# Reading the interface between a minibinder and a YraN family protein

The target was a YraN family protein from Coriobacteriia.

Target sequence: MADDLKTGDRMARAAMTTEPMAKKIAERYLASRGYEILARDWRCGGESVDIVAKDGDVAVLVDVAAGGGELGGEFAEVEAAADRLVRAAELFCDRFDIERGACRIDCLRFRLRDRDHATIRHYIGAGGVEPAC

Starting binder sequence: GPSEDKLIIEKKEIGDITYVRFWLKDENGNYLRPTLAIRQIGSSDNSILEIEVYRPEISKEEWDAL

Predicted complex (target, then binder):
């Protein structure tokens, strides 16, 4: 039978059920790299950020999404996501009195292989983000 | 969370690969089955890292022996 070849519904269903799982996995992955999780679903001024973390002395705004760059490529999607987060980073730094150079934007992009296996691409300092410390 | 279990993060480097296990430890100090595993090759000097995330079924004893 071609059930495995027609796993698109299962993958779509897994993507729908893995969004909360993806964020939980992202937090655990970031913790394993030594980041401290500061906030989840942070919102300010109409902006939102999935995870705010700290990497040493650097605040990190993290965007978490399924890797889905079939049409425009994942790199282009990541660059656009990072551009959208620039304003959020400005608001975050202003709200907490953090110099912009001590704030960074990262993107995590998940790709499911099956229900028990995924790949993450971690884009550190994703596109257009300046300056690094 | 709703559980009194404590999350414990353990890492081992074997060759160029970093393995991570996320264990739950109950209030009596017993390690439960891991909820998540990560595999990453080497430490990265570049801006893009690729990480494998999976659910292994090895025991704490098997992990400790690695």
């Amino acid at each position: 039978m071609a059930d495995d070849l027609k796993t698109g519904d299962r993958m779509a269903r897994a993507a729908m059920t893995t969004e909360p799982m993806a964020k939980k996995i992202a937090e655990r992955y970031l913790a394993s790299r030594g980041y401290e999780i500061l906030a989840r679903d942070w919102r300010c001024g109409g902006e939102s950020v999935d995870i705010v973390a700290k990497d040493g002395d650097v605040a990190v705004l993290v965007d978490v999404a399924a890797g889905g760059g079939e049409l425009g490529g994942e790199f282009a999607e990541v660059e656009a996501a990072a551009d959208r987060l620039v304003r959020a980073a400005e608001l975050f730094c202003d709200r907490f009195d953090i110099e912009r150079g001590a704030c960074r934007i990262d993107c995590l992009r998940f790709r499911l292989r099956d229900r028990d296996h995924a790949t993450i691409r971690h884009y550190i300092g994703a596109g257009g983000v300046e300056p690094a410390c | 969370g709703p559980s009194e279990d404590k999350l414990i993060i353990e890492k081992k480097e074997i060759g160029d690969i970093t393995y991570v296990r996320f264990w739950l430890k109950d209030e009596n100090g017993n390690y439960l089955r891991p909820t998540l595993a990560i595999r990453q090759i080497g430490s990265s000097d570049n801006s893009i890292l690729e990480i494998e995330v999976y659910r292994p079924e090895i025991s704490k004893e098997e992990w400790d022996a690695l």

Nothing was measured: all structures and effects on binding were computed predictions.

## Binder strands and the loop after strand 4

When p.Gln40Glu was introduced into binder strand 3, the predicted complex was about as tight as before. Both side chains only grazed target Arg33, so the new negative charge apparently found no firm partner. The starting design was retained.

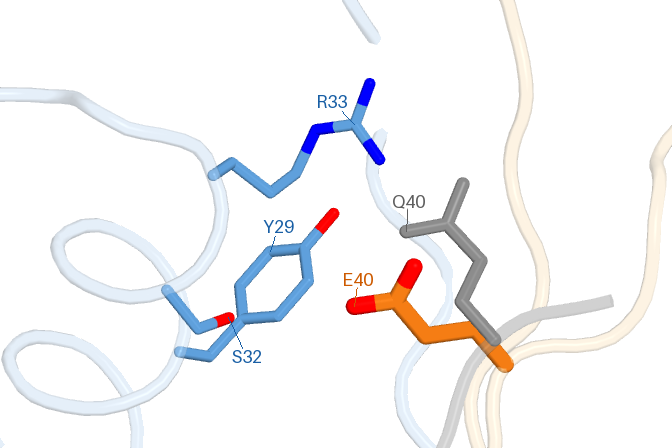
Mutation p.Gln40Glu, with the old side chain in gray, the new one in orange, and target Tyr29, Ser32 and Arg33 in blue. The close-ups each come from a single predicted structure, whose polar contacts are dashed; the discussion ignores those that don't recur across predictions.

For p.Arg55Gln, in the loop after strand 4, the prediction was a loss of affinity. Glutamine kept the backbone hydrogen bond and packing with target Asp116 but, being neutral, gave up the salt bridge. Binder Tyr54 also came away from target His117, so charge alone could not be blamed.

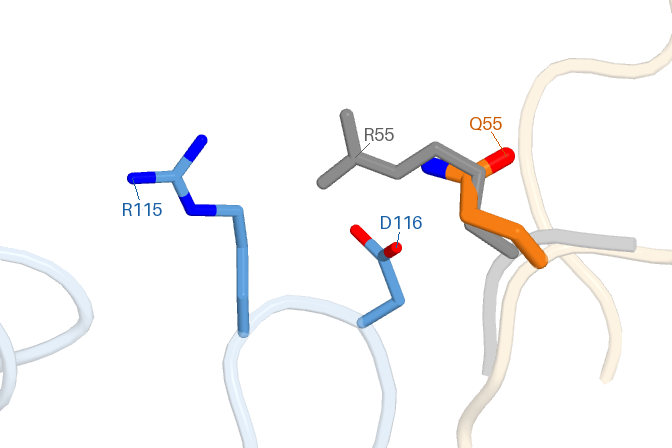
Mutation p.Arg55Gln with target Arg115 and Asp116.

The modelled outcome of p.Lys11Val, in strand 1, was poorer engagement. Lysine had hydrogen-bonded to the backbone of target Ser32, which a valine side chain cannot do. This was only a possible cause, since the variant could not be placed reliably.

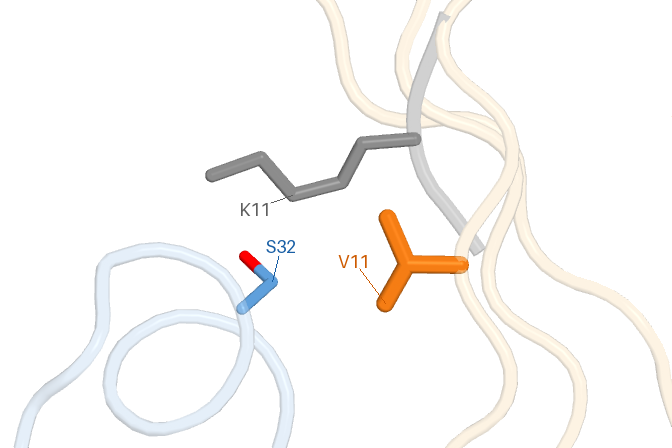
Mutation p.Lys11Val with target Ser32.

With p.Tyr54His, in strand 4, predicted binding got far worse. Tyrosine had rested against target His117, and the smaller, more polar ring may have been a poor substitute. No dependable structure emerged to confirm this.

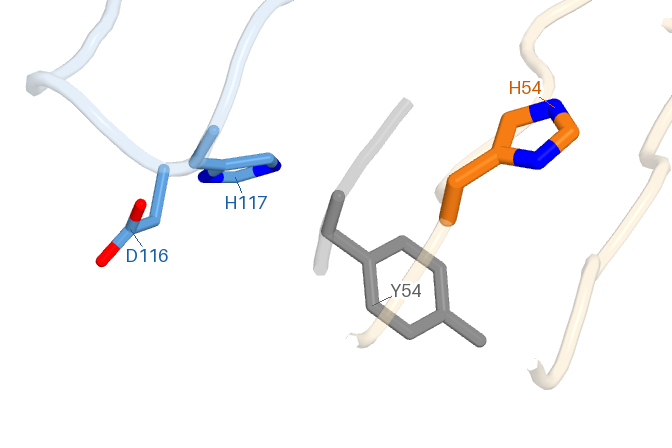
Mutation p.Tyr54His, laid onto the earlier design's pose, with target Asp116 and His117.

When p.Lys11Tyr/p.Thr35Gln was introduced, the computed complex was weaker. Tyrosine preserved the hydrogen bond to target Ser32, and position 35, in strand 3, still only brushed target Arg28. Binder Ile9 lost its packing against Ser32, but neither mutation could be singled out.

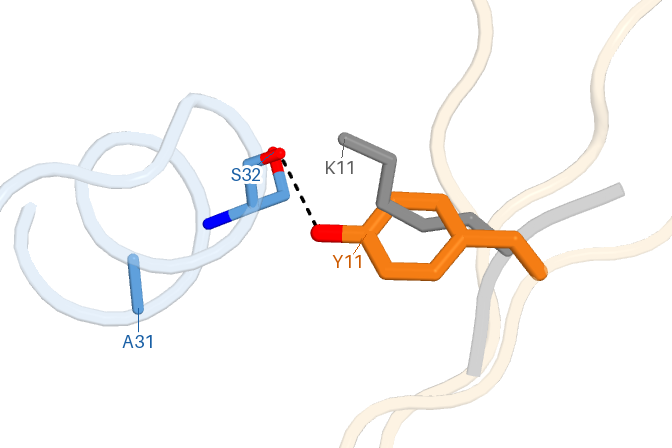
Mutation p.Lys11Tyr with target Ala31 and Ser32.

For p.Lys11Asn/p.Val53Tyr, the prediction was a large loss of affinity, with no trustworthy placement. In strand 4, Val53 had nestled against target Ile25 and Ile120 while pairing its backbone with Ala118. Tyrosine might have crowded that site, although its effect was inseparable from that of the asparagine. The starting sequence remained the best design so far.

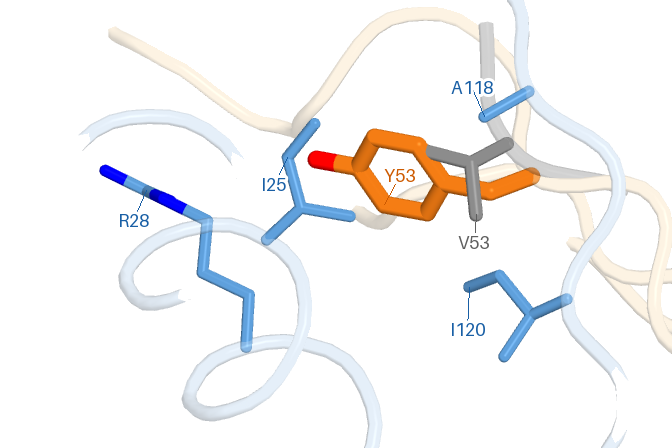
Mutation p.Val53Tyr with target Ile25, Arg28, Ala118 and Ile120.

## Around target Met16 and Ile25

The modelled outcome of p.Pro34Tyr, in strand 3, was improved engagement. Proline had made no lasting contact, whereas tyrosine reached target Met16 in a loop and Ile25 in a helix, plausibly burying hydrophobic surface under its ring. The binder shifted, bringing its Leu24 against target Met21, Lys24 and Ile25. Meanwhile binder Ile9 left target Ala31 and Ser32, and binder Leu36 left Ile25. This became the best design so far and the base for further mutations.

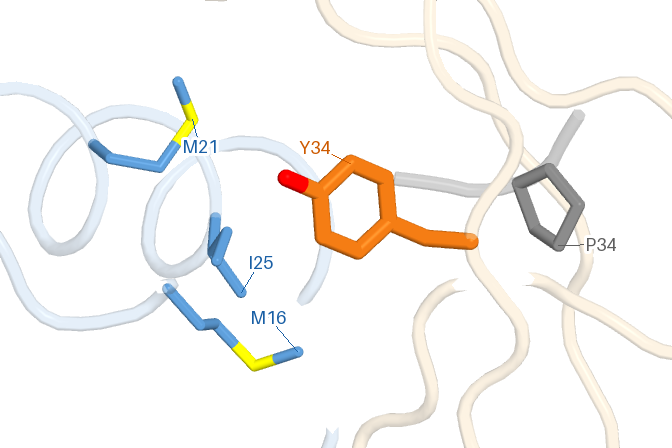
Mutation p.Pro34Tyr, the old binder laid onto the new pose, with target Met16, Met21 and Ile25.

With p.Val53Arg, predicted binding got far worse, and the binder's position became uncertain. Valine had been lying among target Met16, Ile25 and Ile120, nonpolar neighbours probably ill suited to a long, charged side chain.

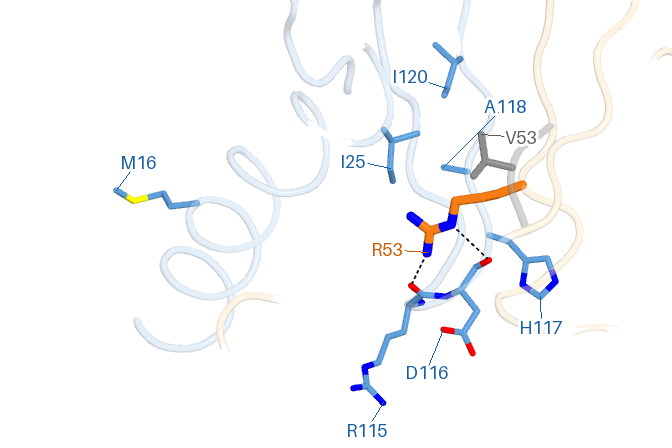
Mutation p.Val53Arg with target residues including Met16, Ile25, Ala118 and Ile120.

When p.Arg55Lys was introduced, the computed affinity hardly changed. Lysine kept the backbone bond and packing with target Asp116, but lost the salt bridge, the contact with Met16 and hydrogen bonds to the Ala14 and Arg115 backbones. As the binder moved, its Val20 and Leu24 lost helix contacts, while its Leu7 gained contacts with target Arg28 and Ile37 and its Leu36 regained Ile25, perhaps in compensation. Arginine was retained.

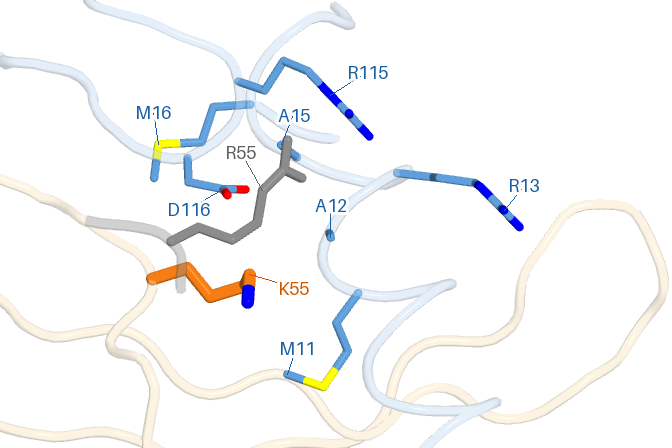
Mutation p.Arg55Lys with target residues including Met16, Arg115 and Asp116.

For p.Val53Trp, the prediction was a large loss of affinity. As with tyrosine and arginine here, no reliable arrangement emerged. Since tryptophan is largely hydrophobic, the shared problem was probably bulk, which could disrupt backbone pairing with target Ala118.

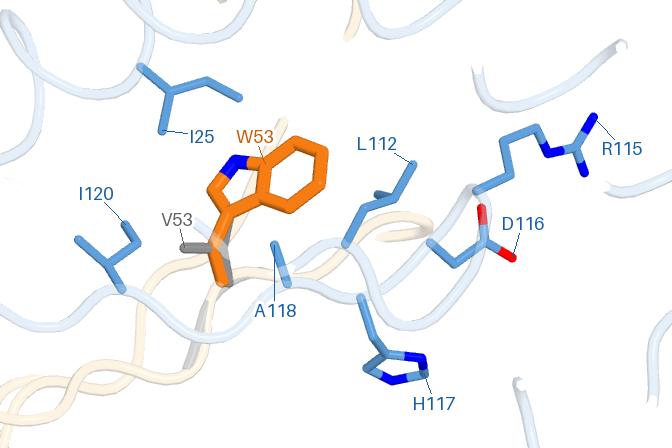
Mutation p.Val53Trp with target residues including Ile25, Ala118 and Ile120.

## The target helix around Arg28

The modelled outcome of p.Phe22His, in strand 2, was poorer engagement. Phenylalanine had lain against target Arg28, which histidine scarcely reached, suggesting that the broader, nonpolar ring suited it better. The binder also shifted, separating its Val20, Leu24 and Arg55 from target Ser32, Met21 and Met16, respectively.

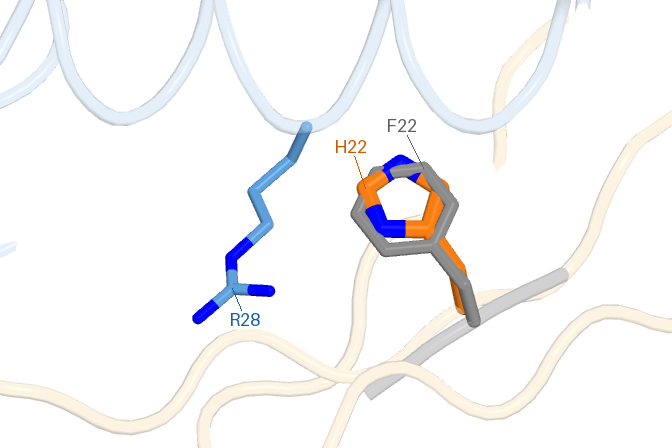
Mutation p.Phe22His, the old binder laid onto the new pose, with target Arg28.

With p.Leu7Met/p.Asp26Arg, predicted binding got worse. Methionine, in a binder loop, leaned on target Arg28 as leucine had, and position 26, in strand 2, still only skimmed target Met21. The contacts did not explain the loss, and the pair was dropped.

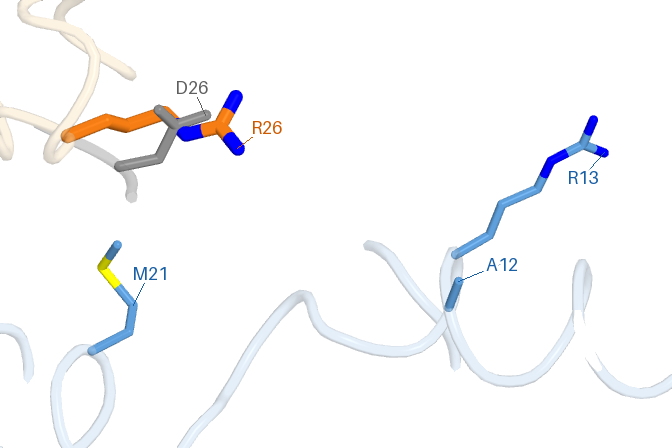
Mutation p.Asp26Arg with target Ala12, Arg13 and Met21.

## Along the target from Asp116 to Ile124

When p.Arg55Ser was introduced, the computed complex was about as tight as the best design so far. Of arginine's contacts, serine kept only the backbone bond to target Asp116, suggesting that the long side chain added little in this setting. Elsewhere, binder Ser47 gained packing with target Ile124, and binder Val53 left target Ile25. The mutation was not kept.

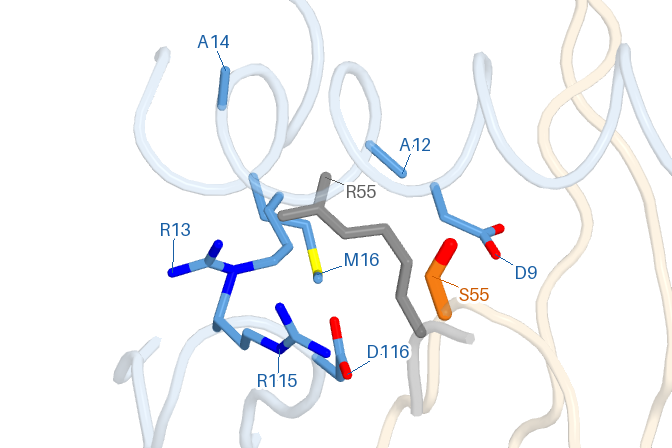
Mutation p.Arg55Ser with target residues including Ala14, Met16, Arg115 and Asp116.

For p.Ser47Thr, in strand 4, the prediction was a gain of affinity. Threonine preserved the backbone hydrogen bond with target Ile124 and added packing against it. Its extra methyl group and preference for strands could both have helped. Farther along, binder Val53 settled against target Ala118, binder Val53 and Arg55 left target Met16, and Arg55 lost its bond to target Arg115. Thr47 joined Tyr34 in the best design so far.

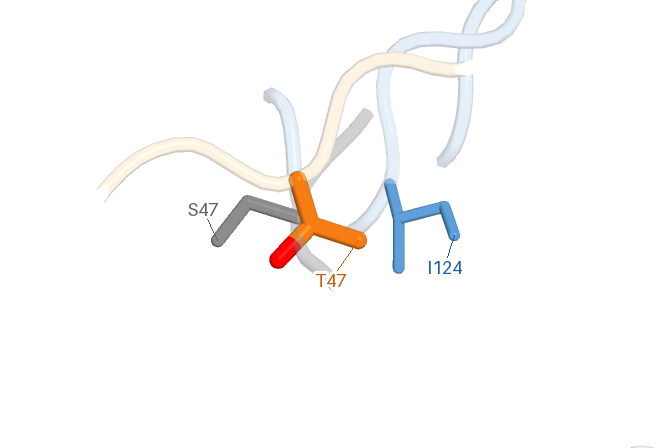
Mutation p.Ser47Thr with target Ile124.

The modelled outcome of p.Arg21Gln/p.Arg55Leu was improved engagement. Position 21, in strand 2, had no persistent target contact before or after. Arg55 had by then held only its backbone bond to target Asp116; leucine kept it and tucked against target Ala15, Met16 and Met21. That hydrophobic fit offered a plausible explanation, but neither mutation was tested alone. The binder also shifted: its Tyr34 reached target Met21, its Leu7 gained contacts with target Arg28 and Ile37, and its Lys11 and Val20 released target Ser32. Both mutations were carried forward.

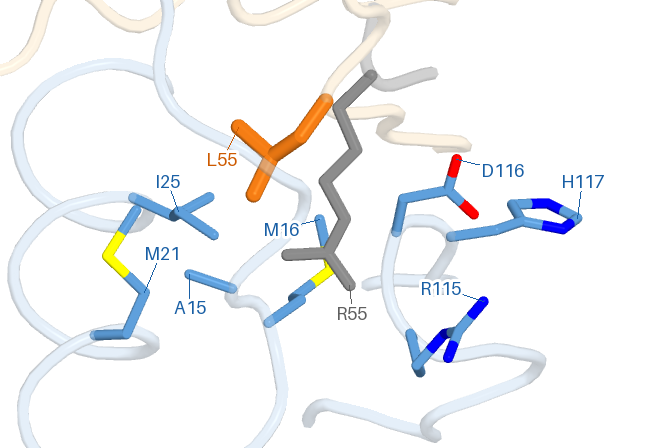
Mutation p.Arg55Leu with target residues including Ala15, Met16, Met21 and Asp116.

With p.Glu50Gln, in strand 4, predicted binding stayed about where it was. The neutral amide lost the salt bridge and packing with target Arg121, only grazing it and Ile120. A new salt bridge between binder Glu57 and target Arg13 may have compensated. Glutamate was retained.

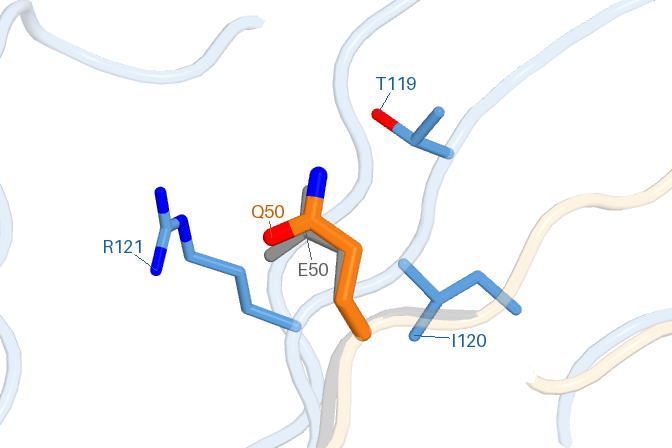
Mutation p.Glu50Gln with target Thr119, Ile120 and Arg121.

## The whole interface

The best design overall carried p.Arg21Gln/p.Pro34Tyr/p.Ser47Thr/p.Arg55Leu. It was predicted to bind far better than the start, and its interface was modelled with confidence.

Final binder sequence: GPSEDKLIIEKKEIGDITYVQFWLKDENGNYLRYTLAIRQIGSSDNTILEIEVYLPEISKEEWDAL

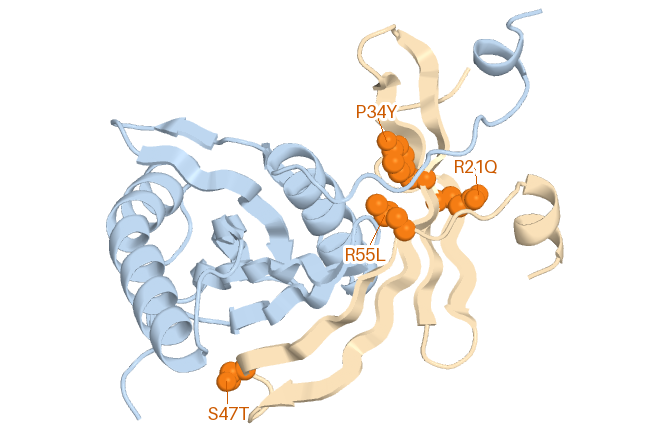
The final complex, with the target pale blue, the binder pale orange and the side chains that differ from the start as orange spheres.

The predictions favored a binder that paired along the target's strand, with the backbones of binder positions 47, 49, 51, 53 and 55 bonded to target Ile124, His122, Ile120, Ala118 and Asp116, respectively. Along that stretch they favored threonine at 47, compact valine at 53 and tyrosine at 54. Leucine at 55, introduced together with Gln21, supplied a hydrophobic partner for target Ala15, Met16 and Met21. Toward the helix, they favored phenylalanine at 22 against target Arg28 and tyrosine at 34, which finally lay against target Ala12 and Met21.

The changes to avoid, by these predictions, were bulky residues at binder position 53 and histidine at 22 or 54. Every design replacing binder Lys11 also fared worse, though all were made from the starting sequence. Salt bridges appeared less decisive than backbone pairing and well-fitted nonpolar packing: the one at binder position 50 could be given up with little predicted cost, as could the one at 55 in designs carrying Tyr34.